Mutations in a minibinder designed against a DUF4180 protein

The starting design was a 65-residue minibinder that laid two helices against a mostly helical surface of its target, a DUF4180 domain-containing protein from the Sinorhizobium/Ensifer group. All structures and binding outcomes described here were computed, not measured.

Target sequence: MEQLIEIANTRILQCADEGTPLRAAGDANDFLGDAWAHTADMLAIPVARLGPDFLDLSTRVAGEVFQKFVNYRMKCAIVGDISVALEGSKALRDFVRETNKGNALWFVRDFDELRIKLAGAA

Starting binder sequence: QFFYRFFKEFGKRISSLIEFFYRVLEAFIEQLKKGDNSEEVREDFREILYKRFKEFKKDIKELLQ

Backbone model:
Amino acid sequence: MEQLIEIANTRILQCADEGTPLRAAGDANDFLGDAWAHTADMLAIPVARLGPDFLDLSTRVAGEVFQKFVNYRMKCAIVGDISVALEGSKALRDFVRETNKGNALWFVRDFDELRIKLAGAA
Amino acid sequence: QFFYRFFKEFGKRISSLIEFFYRVLEAFIEQLKKGDNSEEVREDFREILYKRFKEFKKDIKELLQ
């Protein structure tokens, strides 16, 4: 069940586990529409909503989706355990490490980790 | 009782729709300022607006029940 929460002055739409999967950049439109309908500044997207190709960087799905979020100035956190995908891909490990250094697009294991990152970014 | 409750709830949904429309227009105008008026951008906004309007119609239908 989706809900709007606020952490460190950031309004975050916690997306439901069920709904449109992120399979391609076009699917991001549902997430953007929901965020704007709730006046959110950030999307928290559970790993369960990711399409099967999202974490495979060679498909460019994640890159295109994140570029769309950046273009529309929507911050994004992918919330959940992706350790299996990380074990299988050095490219993904490198990407996650680098994007987590910024302030717009994060991979976190849970909301406690998200709270810590948002508190550090404020 | 019903008419008061209906118009109060209808008003909330209208206000939400107006705010949503403003946020979408702001995003669209921002893309126009960048000079990016591609078919993809226009289709993105059309799809987003259309889905929200469908959700609004569904909400009103439920209020009338």

Binder Phe20, Arg23, Val24 and Ala27 on the first helix and Ile48 on the second gathered around target Trp36. Salt bridges joined binder Glu30, Asp44 and Lys51 to target Arg73, Lys68 and Asp30, respectively, while binder Glu47 and Glu55 lay near the like charges of target Asp30 and Asp34. Each candidate carried binder mutations and was compared with the parent sequence, the best design up to that point.

The first candidate, I48F with K51Q, was predicted to bind more weakly. In the parent, Ile48 rested against target Asn29 and Trp36, and Lys51 paired with target Asp30. The candidate could not be placed reliably on the target, so crowding by the ring and loss of the charge were only possible explanations.

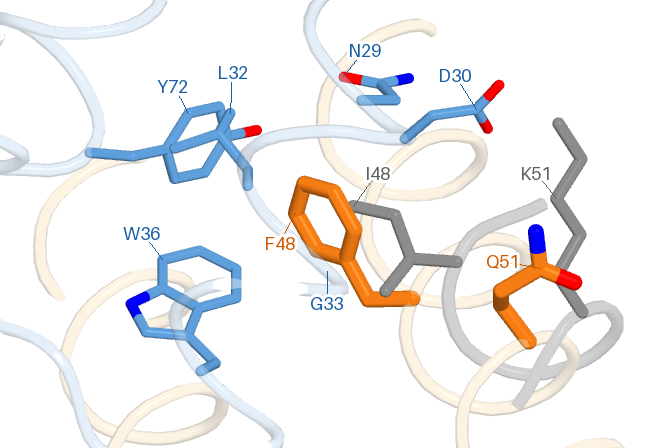
I48F and K51Q near target Asn29, Asp30 and Trp36, with old side chains in gray, new ones in orange and target residues in blue. These views use one predicted model apiece and draw its polar contacts as dashes; the description keeps to bonds found in a majority of the models.

R23F, F45W and K51N together underperformed in silico. Arg23 had lain against target Trp36 and Thr39, whereas Phe45 on the second helix had no consistent contact. Again no dependable complex emerged. Asparagine could not replace the Lys51 salt bridge, but the two new rings may also have contributed.

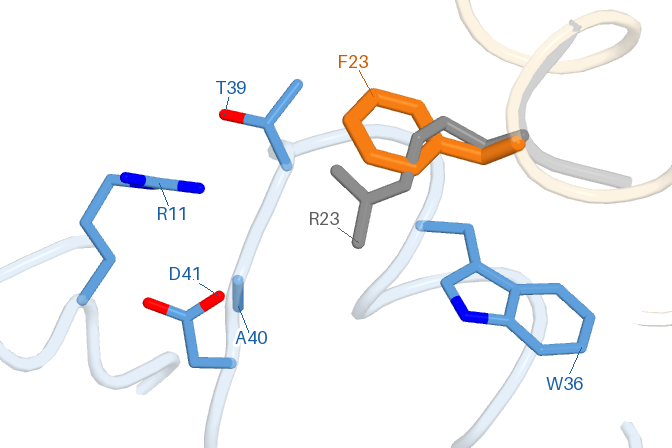
R23F near target Trp36 and Thr39.

R23K with V41E left predicted binding about the same. Lys23 kept the contact with target Trp36 but not Thr39. Glu41 replaced a valine that had only grazed target Tyr72, and both it and binder Lys34 formed hydrogen bonds to target Asn71. These brought no net gain, and the parent was retained.

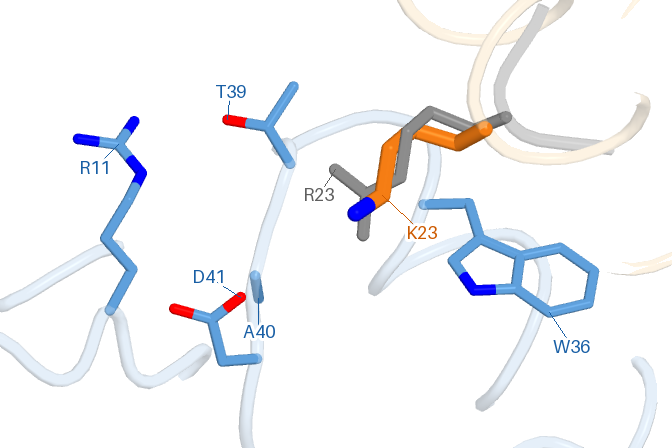
R23K beside target Trp36 and Thr39.

The combination of K34N, F45D and K51R was predicted to impair binding. Lys34 had scarcely reached target Asn71, and the candidate's own contacts were too uncertain to read. Arginine preserved the charge at binder position 51, so charge there was evidently not enough to sustain this combination, which also traded a hydrophobic ring for an acid.

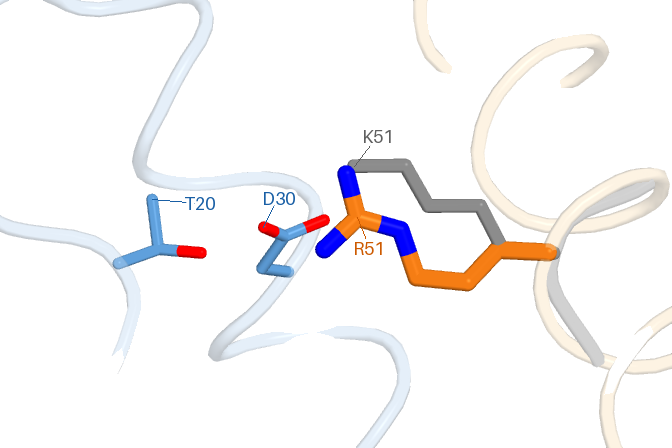
K51R near target Asp30, with the variant laid onto the earlier design's pose.

S16K with K34R was predicted to bind more tightly and became the parent sequence. Lys16 made no regular contact, where serine had brushed target Ala37. Arg34 lay against target Arg73 despite their like charges, as flat guanidinium groups can. Binder Asp36 gained a hydrogen bond to target Asn71, and binder Asp44 settled against target Tyr72. Binder Glu30 lost its salt bridge, but Glu47 and Glu55 no longer sat near the target's acids, so the benefit may have been spread across the interface.

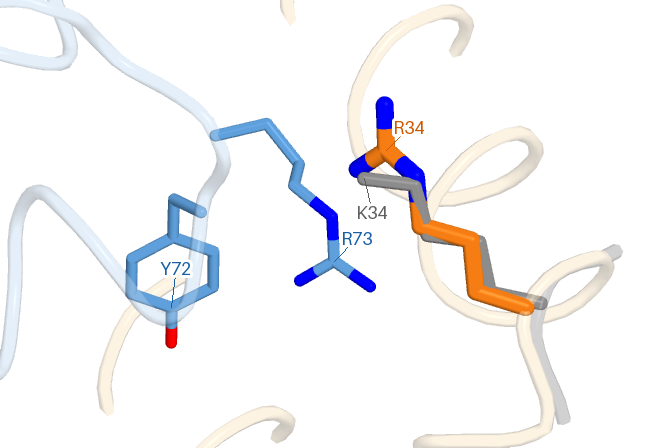
K34R beside target Tyr72 and Arg73, with the old binder laid onto the new pose.

A27Q, R34K and I48V were expected to hurt binding. Gln27 still met target Trp36, and Val48 still met Asn29 and Trp36. Lys34 exchanged packing on target Arg73 for a hydrogen bond to the Asn71 backbone, and binder Glu30 recovered its salt bridge. The contacts did not readily explain the decline, although the smaller valine may have filled its site less well.

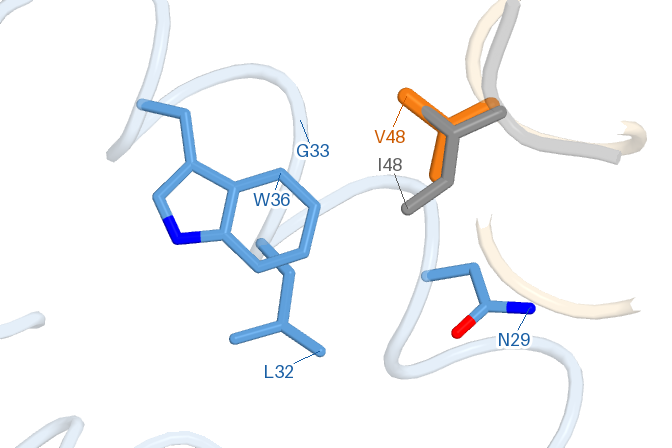
I48V among target Asn29, Leu32, Gly33 and Trp36.

Pairing F20N with D44M was predicted to diminish binding. Phe20 had covered target Gly33 and Ala37, while asparagine reached only Ala37. Met44 lay against target Asn29, Leu32, Trp36 and Tyr72 but gave up the aspartate's salt bridge to Lys68 and hydrogen bonds to Asn29 and Tyr72. Binder Asp36 and Glu47 also lost hydrogen bonds. The added nonpolar contact apparently did not offset these losses.

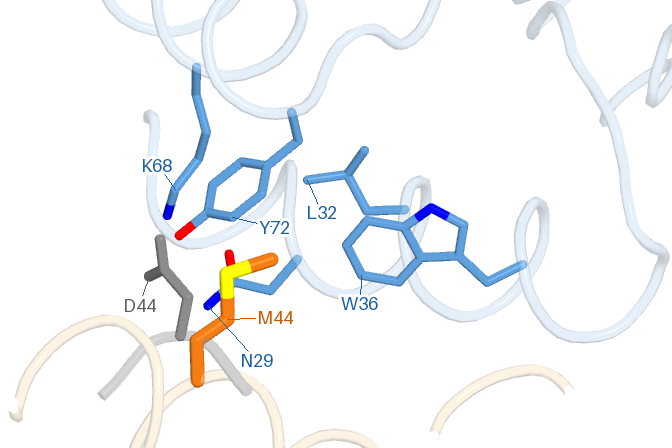
D44M among target Asn29, Leu32, Trp36, Lys68 and Tyr72.

The candidate carrying R23Y and F45Y underperformed in silico. In this parent, Arg23 donated a hydrogen bond to the backbone of target Ala37; tyrosine instead leaned on Trp36 and Thr39. Phe45 by now touched target Trp36 and Tyr72, as did its replacement, but binder Ala27 lost contact with Trp36. The missing bond or a poorly accommodated hydroxyl could have been responsible.

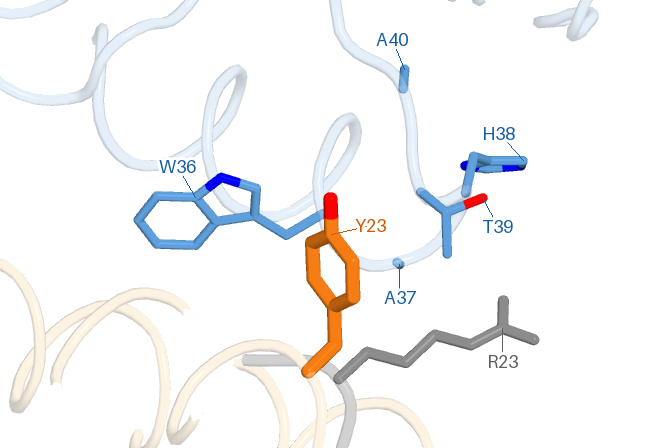
R23Y beside target Trp36, Ala37 and Thr39.

E47D, R52Q and E55K, all on the second helix, were predicted to improve binding and were carried forward. Asp47 kept the hydrogen bond to target Asn29. Gln52 replaced the arginine's salt bridge to target Asp34 with a hydrogen bond and rested on Gly33. Lys55 bridged both target Asp30 and Asp34, where glutamate had made no lasting contact. Binder Glu19 also gained a hydrogen bond to target Thr39, while binder Asp36 lost its bond to Asn71. Charge reversal facing two acids was a plausible source of the gain, though it was not tested alone.

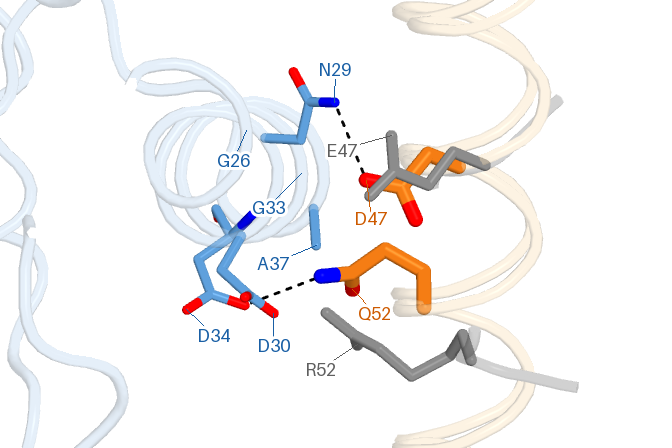
R52Q and E47D near target Asn29, Asp30, Gly33 and Asp34.

V24A with E30D was predicted to boost binding, and this candidate became the parent sequence. Ala24 still touched target Trp36, perhaps leaving the ring more room than valine had. Binder Asp30 lay against target Arg73 and formed a salt bridge, whereas the longer glutamate had made only glancing contact in the previous parent. Either change might have outweighed the loss of the hydrogen bond from binder Asp44 to target Asn29.

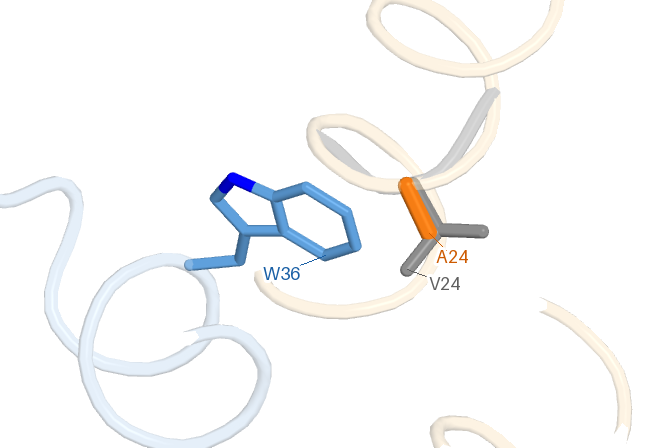
V24A beside target Trp36.

With R23I, D36L and F45I, the binder was predicted to bind more weakly. Ile23 preserved contact with target Trp36 and Thr39, and Leu36, in the binder's loop, rested on target Asn71, which aspartate had hardly touched. Ile45, however, reached only Trp36, where phenylalanine had spanned Trp36 and Tyr72. That shorter reach, or binder Glu19 losing its hydrogen bond to Thr39, may have been costly.

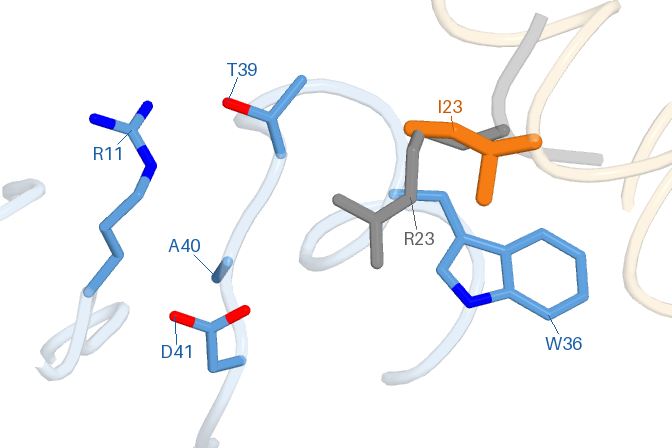
R23I near target Trp36 and Thr39.

R23N, R34Q and D44E made little difference to predicted binding and were not kept. Asn23 stayed against target Trp36 and added hydrogen bonds to its backbone and to Thr39. Gln34 removed a like charge near target Arg73 but lost the arginine's bond to the Asn71 backbone. Glu44 preserved the salt bridge to target Lys68 and the hydrogen bond to Tyr72, suggesting that either acid could serve there.

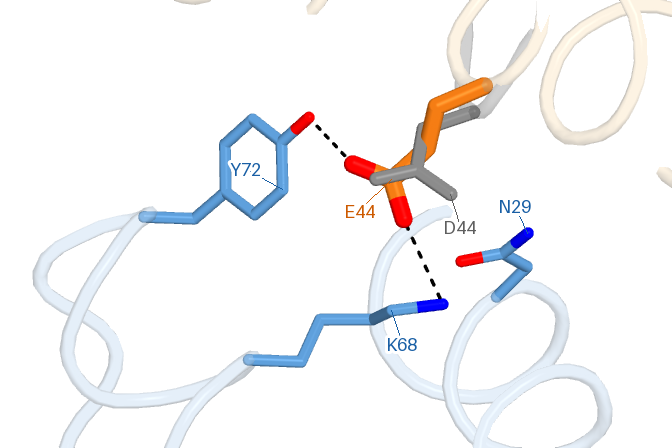
D44E near target Asn29, Lys68 and Tyr72.

Y22K with D36L performed much like the parent in silico and was set aside. Neither tyrosine nor lysine at position 22 on the first helix engaged the target, and Leu36 lost the aspartate's faint contact with target Asn71. Both positions appeared peripheral.

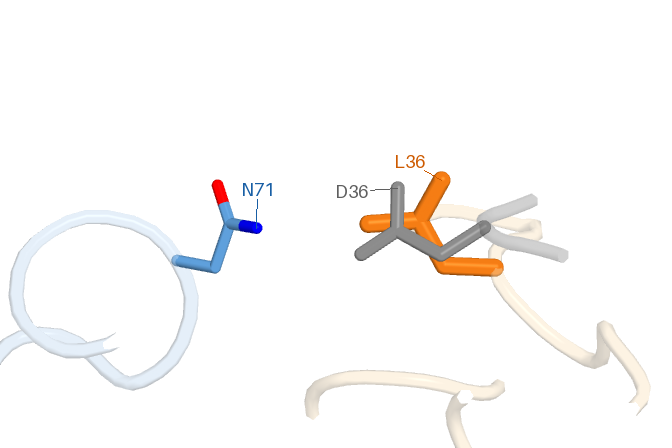
D36L near target Asn71.

I48H with K55Q was predicted to impair binding severely. Ile48 had nestled among target Asn29, Leu32 and Trp36, and Lys55 had paired with target Asp30 and Asp34. No trustworthy binding arrangement was found. A polar ring in a largely nonpolar site and removal of the positive charge were both credible causes.

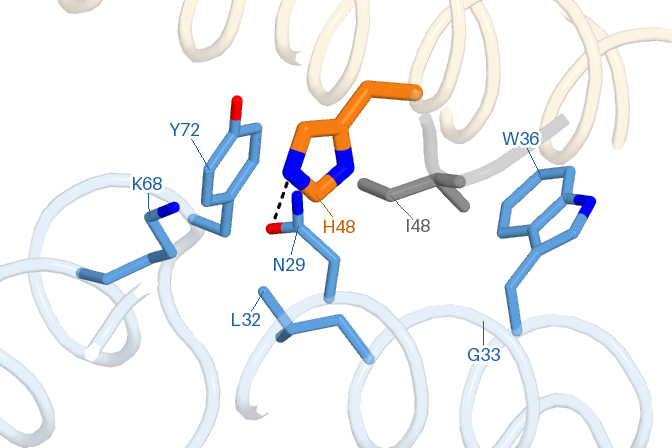
I48H among target Asn29, Leu32, Trp36 and Tyr72.

D30S and Q52M were together predicted to bind far more weakly. Ser30 lost the salt bridge to target Arg73. Met52 gave up the glutamine's contacts with target Gly33 and Asp34 and only skimmed Trp36. The binder shifted, bringing its Lys16 and Leu17 to Trp36 and drawing Phe20 off target Gly33 and Ala37. The two polar contacts may have helped hold the helices in register.

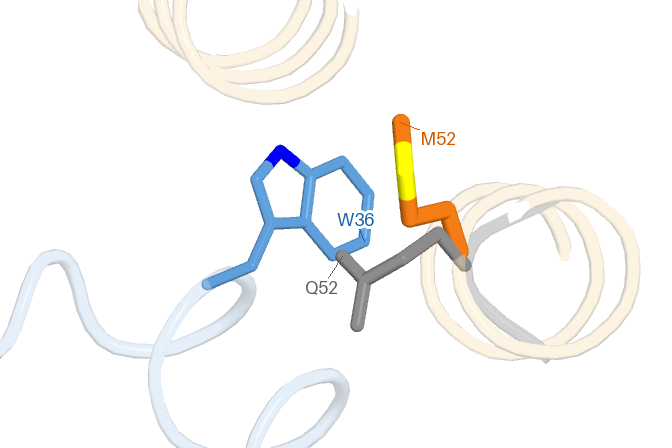
Q52M near target Trp36, with the old binder laid onto the new pose.

For F10L, S15A and D36L, predicted binding was essentially unchanged, and the parent stayed. Positions 10 and 15 on the first helix were clear of the interface before and after mutation, and the loop leucine found no stable partner on the target, consistent with the neutral result.

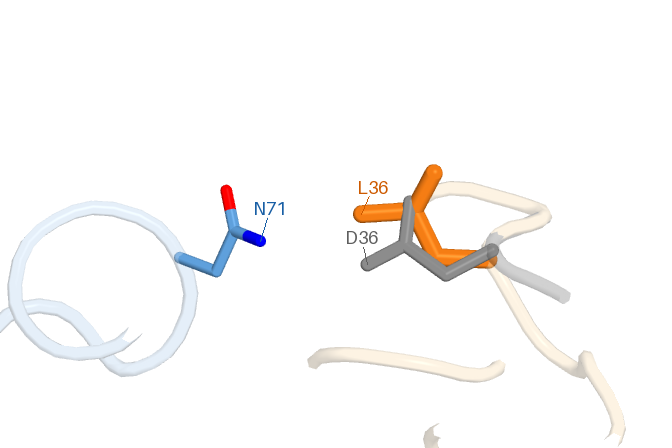
D36L and target Asn71.

Q1N, E19L and E43N were expected neither to help nor to hurt, and were not adopted. Binder positions 1 and 43 did not engage the target in either form. Leu19 kept the contact with target Thr39 without the glutamate's hydrogen bond, while binder Asp44 regained its bond to target Asn29. The bond to Thr39 thus seemed dispensable here.

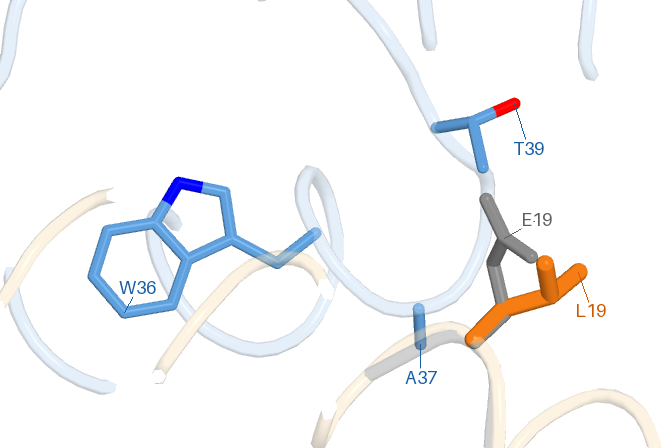
E19L beside target Trp36, Ala37 and Thr39.

The candidate combining F20L, A27F and D30I underperformed by a wide margin in silico. Leu20 retained the contacts with target Gly33, Trp36 and Ala37, but Ile30 could not form the salt bridge to Arg73. Phe27 lay against target Asn71 and Tyr72 instead of Trp36, and binder Gln31 lost its contacts with those same two residues. The bulky ring may have displaced the glutamine, compounding the lost charge pair.

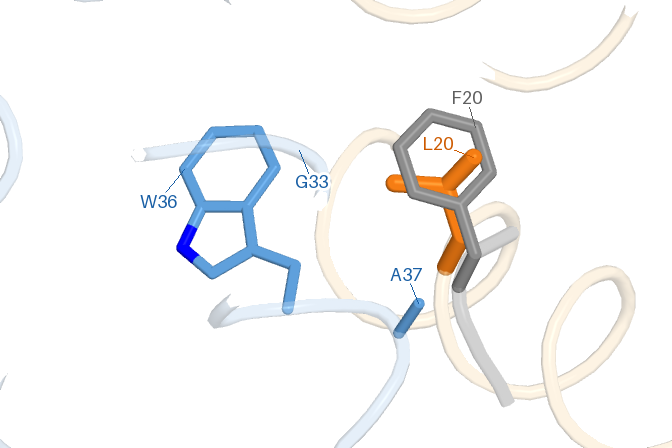
F20L against target Gly33, Trp36 and Ala37.

The best design overall carried S16K, V24A, E30D, K34R, E47D, R52Q and E55K. It was predicted to bind far more tightly than the starting design, with a confidently modelled interface in which binder Lys16 also hydrogen-bonded to target His38.

Final binder sequence: QFFYRFFKEFGKRISKLIEFFYRALEAFIDQLKRGDNSEEVREDFRDILYKQFKKFKKDIKELLQ

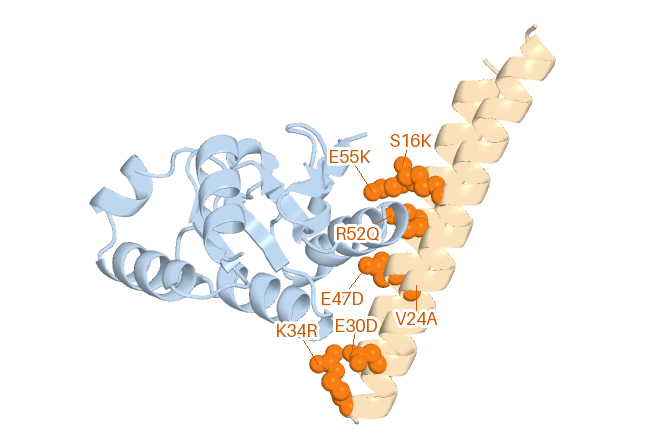
The final complex, with the target in pale blue, the binder in pale orange and side chains that differ from the start as orange spheres.

The predictions favored a close nonpolar fit around target Trp36: phenylalanine at binder positions 20 and 45, alanine at 24 and 27, and isoleucine at 48. Around this core they favored complementary polar groups, with aspartate at binder position 30 for target Arg73, an acid at 44 for Lys68 and Tyr72, and lysines at 51 and 55 facing target Asp30 and Asp34. Binder Gln31, Asp47 and Gln52 supplied hydrogen bonds to target Asn71, Asn29 and Asp34, respectively.

Because mutations were always combined, these preferences remain inferences. Candidates fared worse in the models when they enlarged binder Ala27, replaced Phe20, Phe45, Ile48 or Lys51, removed the charge at 30, 44 or 55, or put a hydrophobic residue at 23, where arginine, lysine and asparagine were tolerated. Changes at binder positions 1, 10, 15, 22, 36 and 43 appeared to matter little.